# Tuning a nanobody against a DM2 domain-containing protein

The binder, a nanobody, covers a largely helical surface on a DM2 domain-containing protein, where hydrophobic side chains lie among lysines and arginines. None of these designs has been made or assayed, so all structures and binding effects are computed predictions.

Target sequence: MKPLPVSPALKKFVGAPEVSRPEAVKKIWDHIKSNNLQNPANKREIRCDDKLKSIFDGKETVGMMEIAELKACGILDKENSHI

Starting nanobody: QVQLVESGGGPVEAGGSLRLSCAASGRSFELYTMAWFRQAPGKEREFLSVLNFGDGTSSIADSVKGRFTMSRDPAKITVYLQMNGLKPEDTAVYYCAAVPQGNVDEEEFRELADDWGQGTQVTVSS

Here is the predicted structure of the unmutated complex.
Amino acid sequence: MKPLPVSPALKKFVGAPEVSRPEAVKKIWDHIKSNNLQNPANKREIRCDDKLKSIFDGKETVGMMEIAELKACGILDKENSHI
Amino acid sequence: QVQLVESGGGPVEAGGSLRLSCAASGRSFELYTMAWFRQAPGKEREFLSVLNFGDGTSSIADSVKGRFTMSRDPAKITVYLQMNGLKPEDTAVYYCAAVPQGNVDEEEFRELADDWGQGTQVTVSS
């Protein structure tokens, strides 16, 4: 699959003009783990830092499913434009 | 939400083999980790195997290493547990589970798992 255009926020985060969806999600998880952003009382919940807020529309927290889909941030997967 | 359906269980004689299947429905499975657990009567769920669905890499618990193998079919969005050399001690309900994060080890899987199948019974007679 070809890389897809990404939002400006995601482009700044990954440091590249294009990225595949699996690579973007991997980079997000690498960042989460290296900065200990998972809620220790509920590791399925991520406490967004400033970089993640830029990606996730200013949200204070995001769930694992939101990261896996990336649809909540409007970044990828144009073929699945479900409302 | 992910739906998981286990199948392939049943009665089997000691020394026999079974192949369990766990068919998944949902999206973005290339980003998931899948696992097999089992629960014998009166015991807690026991970890058996974990697999990164995106690249197919897996690991298996020492207790069943050499007898059980986990694999996947990306086209069918399905994981399998091949069980050989079955013993009465393997009698249990076998569960499939999923986490929407790749590269999750056993300890992390236990903390993160939220999507479980209904289970399939395996009964090994002597």
């Amino acid at each position: 699959m070809k890389p897809l255009p990404v939002s400006p926020a995601l482009k700044k985060f990954v440091g590249a003009p294009e990225v595949s969806r699996p690579e973007a999600v991997k980079k997000i998880w690498d960042h989460i783990k290296s900065n200990n952003l998972q809620n220790p009382a509920n590791k399925r919940e991520i406490r967004c830092d400033d970089k993640l807020k830029s990606i996730f529309d200013g949200k204070e927290t995001v769930g694992m499913m939101e990261i896996a889909e990336l649809k909540a941030c409007g970044i990828l997967d144009k073929e699945n434009s479900h409302i | 939400q992910v739906q998981l359906v286990e199948s392939g269980g049943g009665p089997v004689e000691a020394g026999g083999s079974l192949r369990l299947s766990c068919a998944a429905s949902g999206r973005s499975f290339e980003l998931y980790t899948m696992a097999w657990f089992r629960q014998a009567p009166g015991k807690e769920r026991e970890f058996l195997s974990v697999l990164n669905f995106g690249d197919g890499t897996s690991s298996i618990a020492d207790s069943v290493k050499g007898r059980f193998t986990m694999s996947r079919d990306p086209a069918k969005i399905t994981v399998y547990l091949q069980m050989n050399g079955l013993k009465p001690e393997d009698t249990a309900v076998y569960y499939c589970a999923a986490v929407p994060q790749g590269n999750v080890d056993e300890e992390e899987f236990r903390e993160l798992a939220d999507d479980w199948g209904q289970g399939t019974q395996v009964t090994v007679s002597s």

Numbering is sequential along each chain, without an antibody scheme. Initially, the binder's CDR1 loop sets Leu31 against target Pro22, Val25 and Ala68, with Ser28 and Glu30 engaging Arg21. CDR3 covers target Trp29 and Met64 and reaches Lys33, Lys43 and Arg44. Each round mutates the parent sequence, meaning the best design so far.

## CDR1 and CDR3 across the helical face

Round 1, S28P/E30D/Y32A/L112V, leaves predicted binding about the same. Pro28 loses serine's hydrogen bond to target Arg21, while Asp30 keeps the salt bridge. Ala32 gives up a faint touch on Met65, and Leu31 leaves Ala68. Val112 still rests on Lys43 and Met64 and adds a backbone hydrogen bond to Arg44. Gains and losses may cancel, and the parent sequence stays.

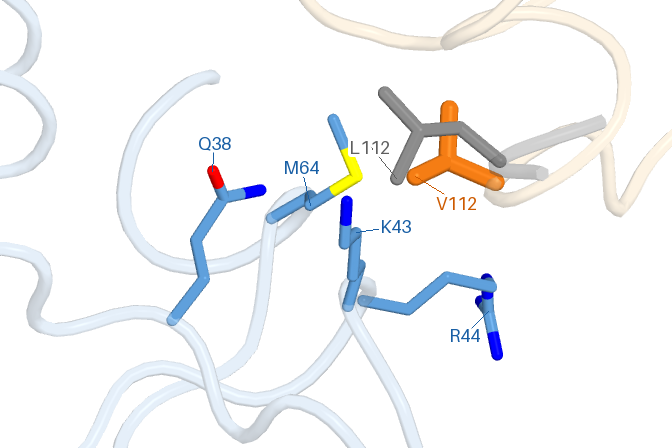
L112V beside target Lys43, Arg44 and Met64, with the old side chain gray, the new one orange and target residues blue. Dashes in these pictures mark polar contacts in a single prediction; the text counts only contacts that most of the models share.

In round 2, R27N/Y32R/P100L/N103D is predicted to bind more weakly. No reliable pose emerges, so there are no new contacts to inspect. Of the replaced residues, only Pro100 has a substantial contact, with target Met64. Losing its rigid ring may matter, but the mutations cannot be separated.

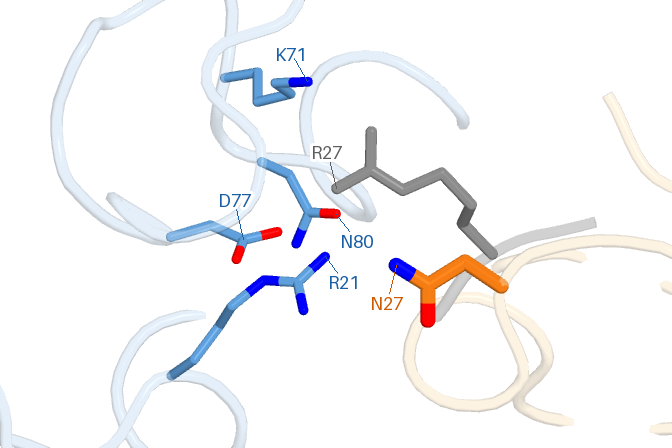
R27N, overlaid on the earlier pose, near target Arg21 and Asn80.

With V99T alone in round 3, the modelled interaction gets weaker. Val99 only grazes target Met64, yet swapping one methyl for a hydroxyl leaves the complex without a dependable pose. The contacts do not explain this; perhaps valine helps support CDR3.

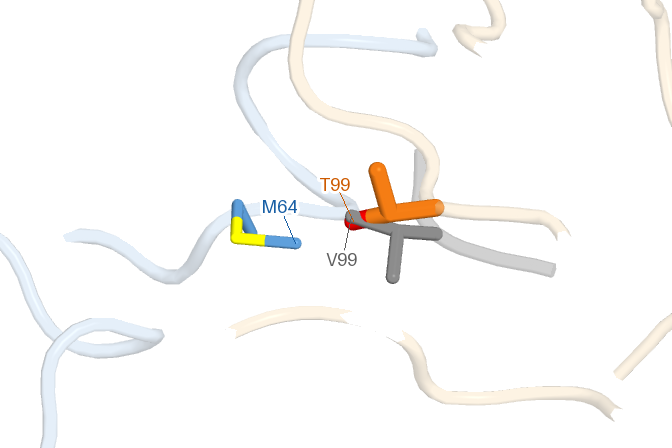
V99T next to target Met64.

Round 4 brings L31M/N103K/E108V/E111I and weaker predicted binding, again with uncertain placement. In the parent sequence, Glu108 and Glu111 pair with target Lys33 and Lys43, which valine and isoleucine cannot do. That is a plausible cost, though Leu31's hydrophobic contact is altered too.

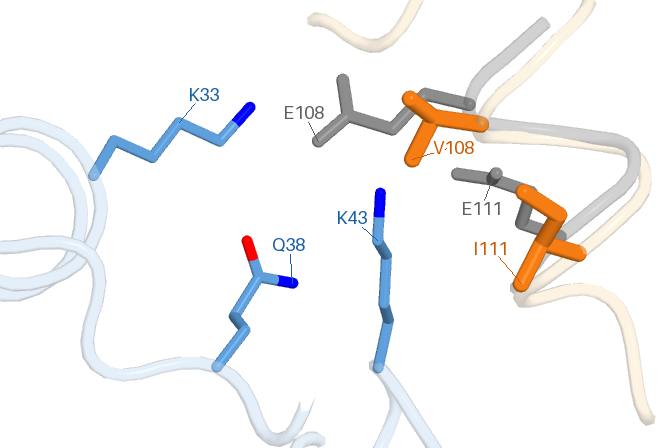
E108V and E111I, overlaid on the earlier pose, with target Lys33 and Lys43.

S28G, in round 5, makes no real difference to predicted binding and is not kept. Glycine cannot supply serine's side-chain hydrogen bond and only brushes target Arg21, so that bond appears dispensable.

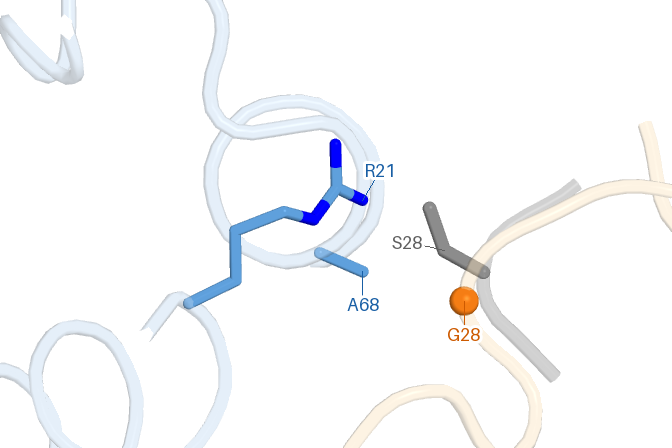
S28G near target Arg21 and Ala68.

Round 6 tries R27Q/P100E/L112M/D114W, and the modelled interaction weakens. The variant cannot be placed with confidence. It puts a charge where Pro100 meets target Met64 and a bulky ring where Asp114 lies against Arg44; either could be a poor match.

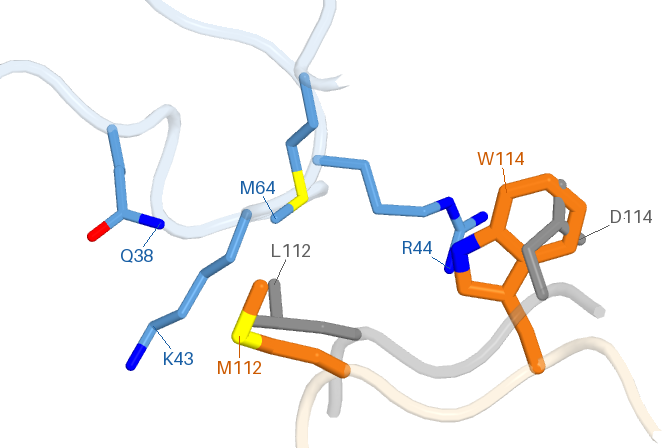
L112M and D114W, overlaid on the earlier pose, with target Lys43, Arg44 and Met64.

For round 7, S28A/Y32L/P100V/L112Y is predicted to bind more weakly, and its pose is unresolved. Tyrosine may fit badly in Leu112's place against target Lys43 and Met64. Pro100 is also replaced again, though never on its own.

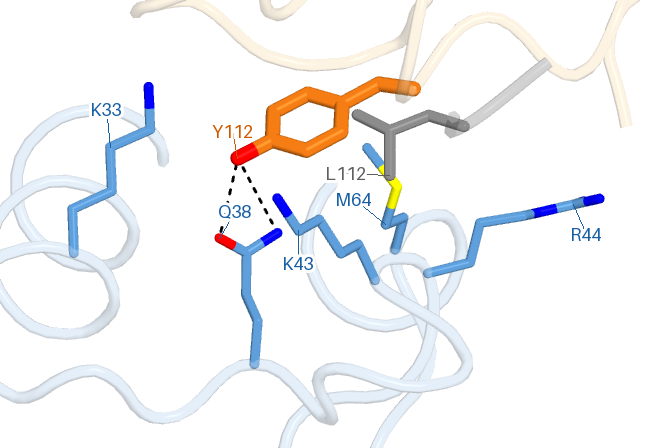
L112Y among target Lys43, Arg44 and Met64.

## Around Pro22 and Trp29

Round 8, L31V/G102P, is predicted to bind more tightly and becomes the parent sequence. Val31 keeps leucine's contacts with target Pro22, Val25 and Ala68. Gly102 has no steady partner, whereas Pro102 lies against Trp29. Proline suits an aromatic surface and may also stiffen the loop. Elsewhere, Glu30 reaches Pro22, Gln101 hydrogen-bonds to Lys33, and Leu112's backbone bonds to Arg44. Credit belongs to the pair.

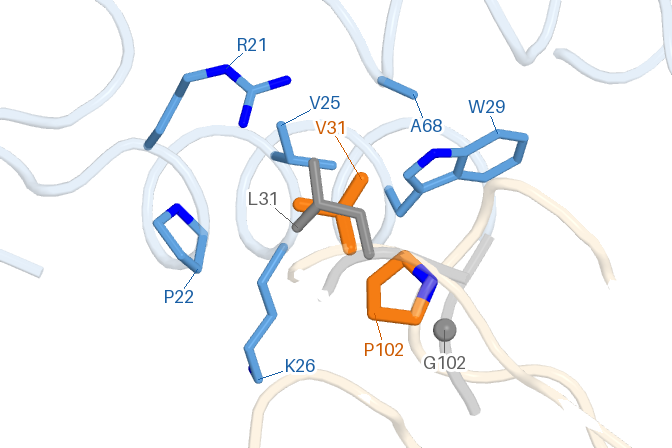
L31V and G102P with target Pro22, Val25, Trp29 and Ala68.

E30D follows in round 9, where the modelled interaction gets stronger, so it is carried forward. Aspartate retains both the salt bridge to target Arg21 and the Pro22 contact, and binder Arg27 now settles against Met65. The shorter acid may let CDR1 sit more snugly. Round 1 included this mutation without a net gain, so context seems to matter.

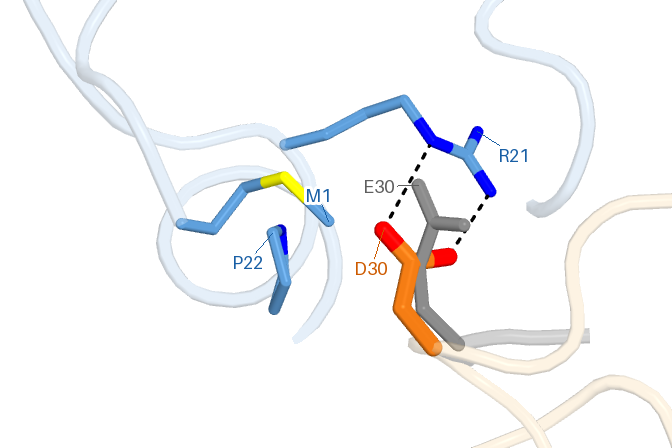
E30D beside target Arg21 and Pro22.

Predicted binding weakens with V99W/Q101V in round 10. Trp99 adds target Arg44 to the Met64 contact that Val99 now makes, and Pro102 reaches Lys26. However, Leu112 loses Met64, and Val101, though still on Trp29 and Met64, lacks glutamine's hydrogen bond to Lys33. The large indole may crowd out useful packing.

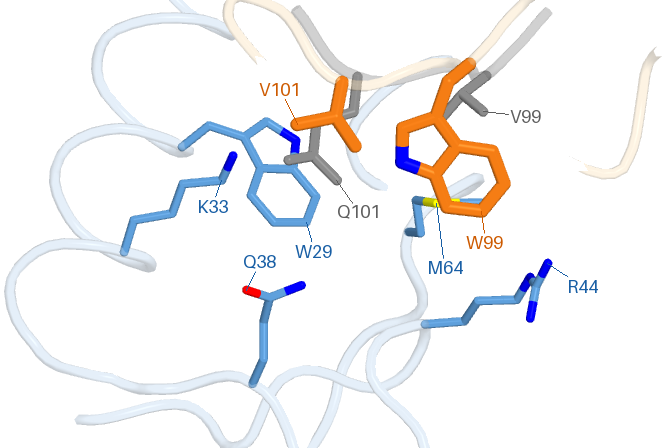
V99W and Q101V with target Trp29, Lys33, Arg44 and Met64.

## The charged edges and neighboring loops

Round 11's E111Y is predicted to bind about as well as the parent sequence, which is retained. Tyrosine still lies along target Lys43, trading the salt bridge for a backbone hydrogen bond to Arg44. The charge at binder position 111 therefore looks replaceable.

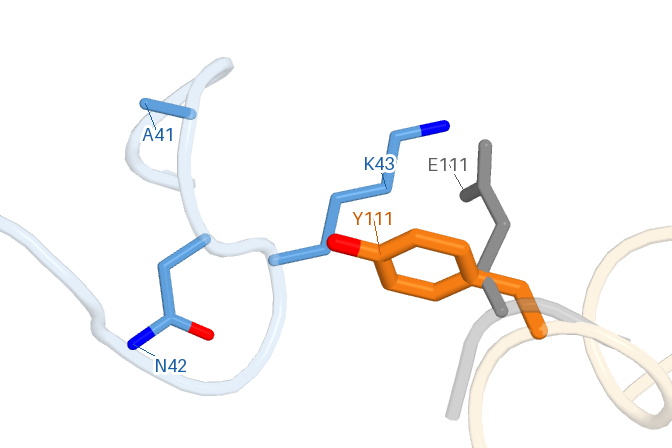
E111Y beside target Ala41, Asn42 and Lys43.

In round 12, D30Q/Y32D makes the modelled interaction much weaker. Neutral Gln30 loses target Arg21 and Pro22, and only skims Met65, Ala68 and Glu69. Asp32 finds no steady partner where tyrosine brushed Met65. The binder shifts, taking Arg27 off Met65 and Val31 off Val25 and Ala68. Removing one charge and adding another seems to unseat CDR1.

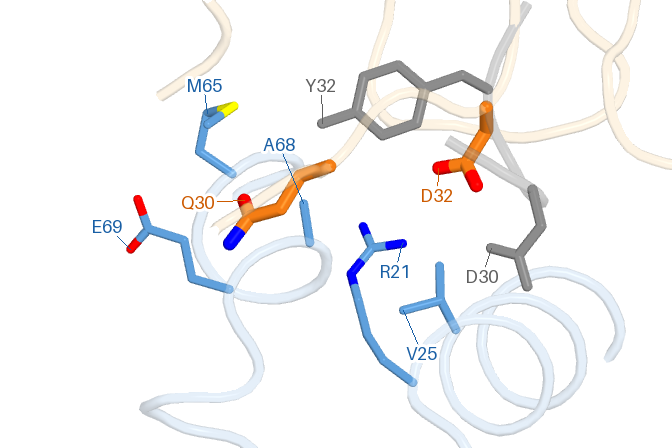
D30Q and Y32D near target Arg21, Met65, Ala68 and Glu69, with the old binder overlaid on the new pose.

Round 13 combines F53W/G54S/Q101A/D114E, which is predicted to bind more tightly and becomes the parent sequence. In CDR2, Ser54 gains a contact with target Pro22, while Trp53, like phenylalanine before it, has no steady partner. The longer Glu114 keeps aspartate's salt bridge to Arg44 and also packs against it. Ala101 holds Trp29 but gives up Met64 and Lys33, so the Lys33 hydrogen bond is apparently not essential. Pro102 gains Lys26 as Val99 leaves Met64. No single mutation can claim the improvement.

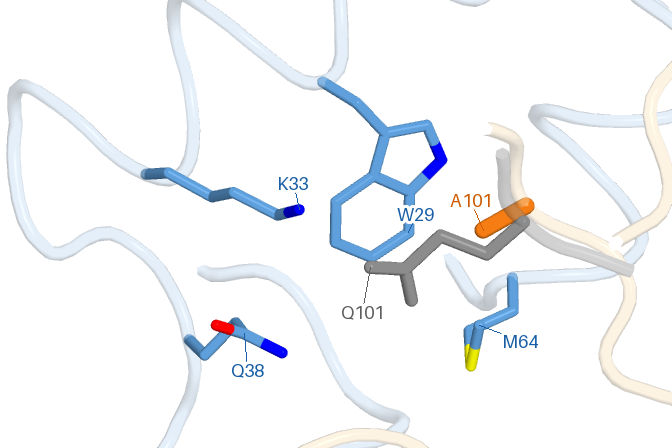
Q101A with target Trp29, Lys33 and Met64.

D30N/A101S/P102H/L112I, in round 14, is predicted to bind far more weakly. Asn30 touches target Pro22 but loses the Arg21 salt bridge and a contact with Met1. His102 keeps Lys26 and Trp29 but drops proline's contact with Val25, and Ser54 leaves Pro22. Ser101 and Ile112 preserve their contacts, so positions 30 and 102 are the likelier causes. New contacts from Val31 to Pro22 and Glu108 to Gln38 do not compensate.

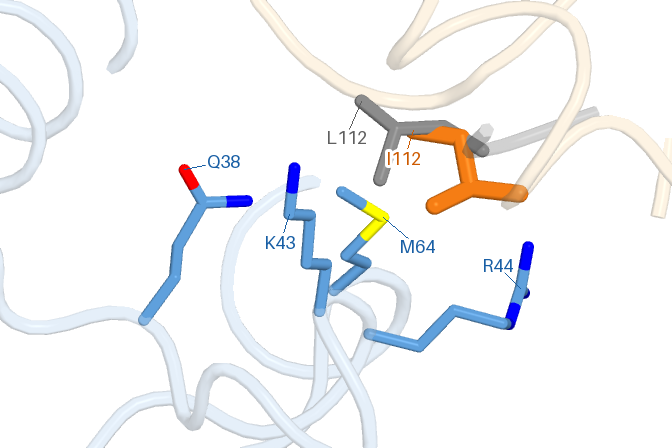
L112I beside target Lys43, Arg44 and Met64.

Round 15, R27Q/Y32D, also makes the modelled interaction far weaker. In the parent sequence, Arg27 lies on target Met65 and forms a salt bridge with Glu69; glutamine does neither. The binder shifts, with Asp32 pairing with Lys71 and Phe29 meeting Lys71 and Ala72. Meanwhile Asp30 loses Arg21, and Val31 loses Val25 and Ala68. Both displaced variants share Y32D, which makes it a suspect, but each also removes a salt-bridging residue.

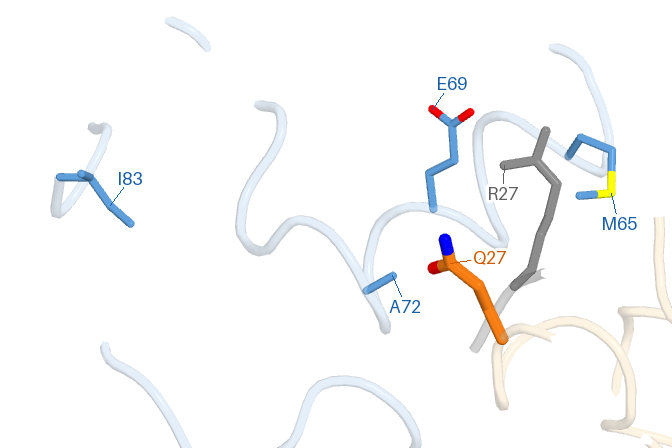
R27Q with target Met65 and Glu69.

With D30E/V31D/P102G/E114D in round 16, predicted binding is much weaker and no trustworthy pose remains. Three mutations restore starting residues, undoing parts of earlier gains. The other puts an acid where Val31 meets target Val25 and Ala68, a nonpolar patch where burying a charge should be costly.

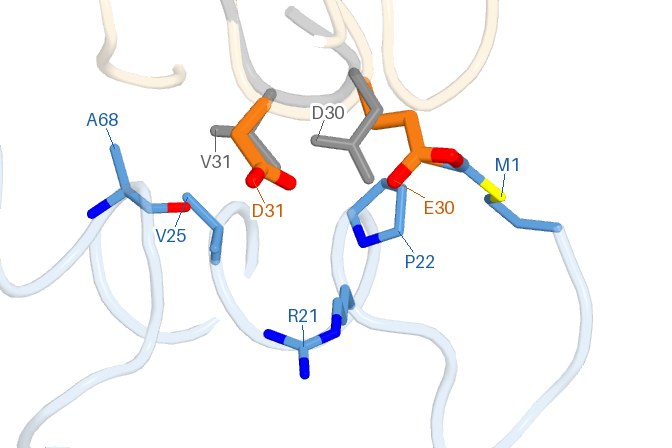
D30E and V31D, overlaid on the earlier pose, with target Arg21, Val25 and Ala68.

In round 17, L112F is predicted to bind more weakly. Phenylalanine keeps target Lys43, Met64 and the backbone hydrogen bond to Arg44, but loses leucine's packing against Arg44. A flat ring probably fits this spot less well than a branched aliphatic side chain.

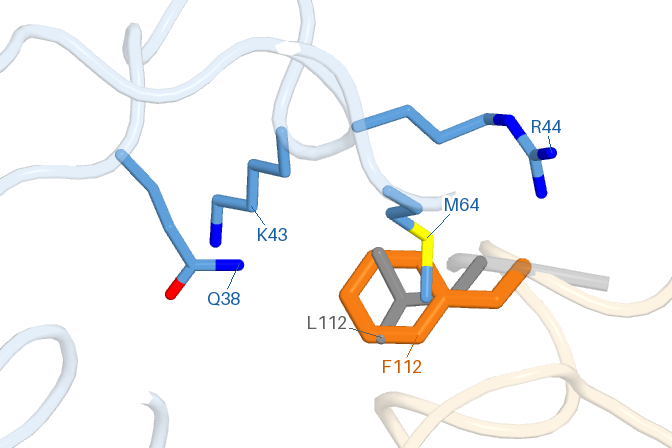
L112F with target Lys43, Arg44 and Met64.

## What this surface asks of a binder

The best design comes from round 13 and carries E30D/L31V/F53W/G54S/Q101A/G102P/D114E. It is predicted to bind far more tightly than the starting nanobody, with moderate confidence in the modelled interface.

Best design: QVQLVESGGGPVEAGGSLRLSCAASGRSFDVYTMAWFRQAPGKEREFLSVLNWSDGTSSIADSVKGRFTMSRDPAKITVYLQMNGLKPEDTAVYYCAAVPAPNVDEEEFRELAEDWGQGTQVTVSS

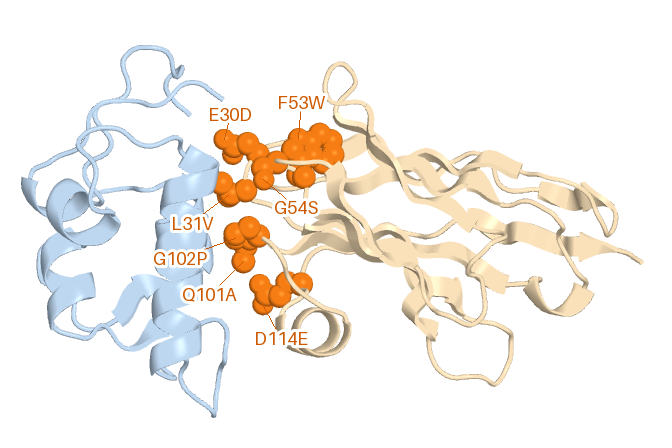
The whole final complex, with the target pale blue, the binder pale orange and side chains that differ from the start as orange spheres.

The predictions favor compact nonpolar residues at the center: binder Val31 on target Val25 and Ala68, Pro100 on Met64 and Met65, and Ala101 and Pro102 on Trp29. Leu112 suits the spot formed by Lys43, Arg44 and Met64, and Ser54 adds a small CDR2 contact with Pro22.

Around that center, they favor complementary charges: binder Asp30 with target Arg21, Arg27 with Glu69, Glu108 with Lys33, and Glu114 with Arg44. Binder position 28 tolerates glycine, and position 111 accepts glutamate or tyrosine.

On single-mutation evidence, the predictions argue against threonine at binder position 99 and phenylalanine at 112. With less certainty, since these changes come in combinations, they also disfavor neutralizing position 30, placing acids at 31 or 32, and replacing either CDR3 proline.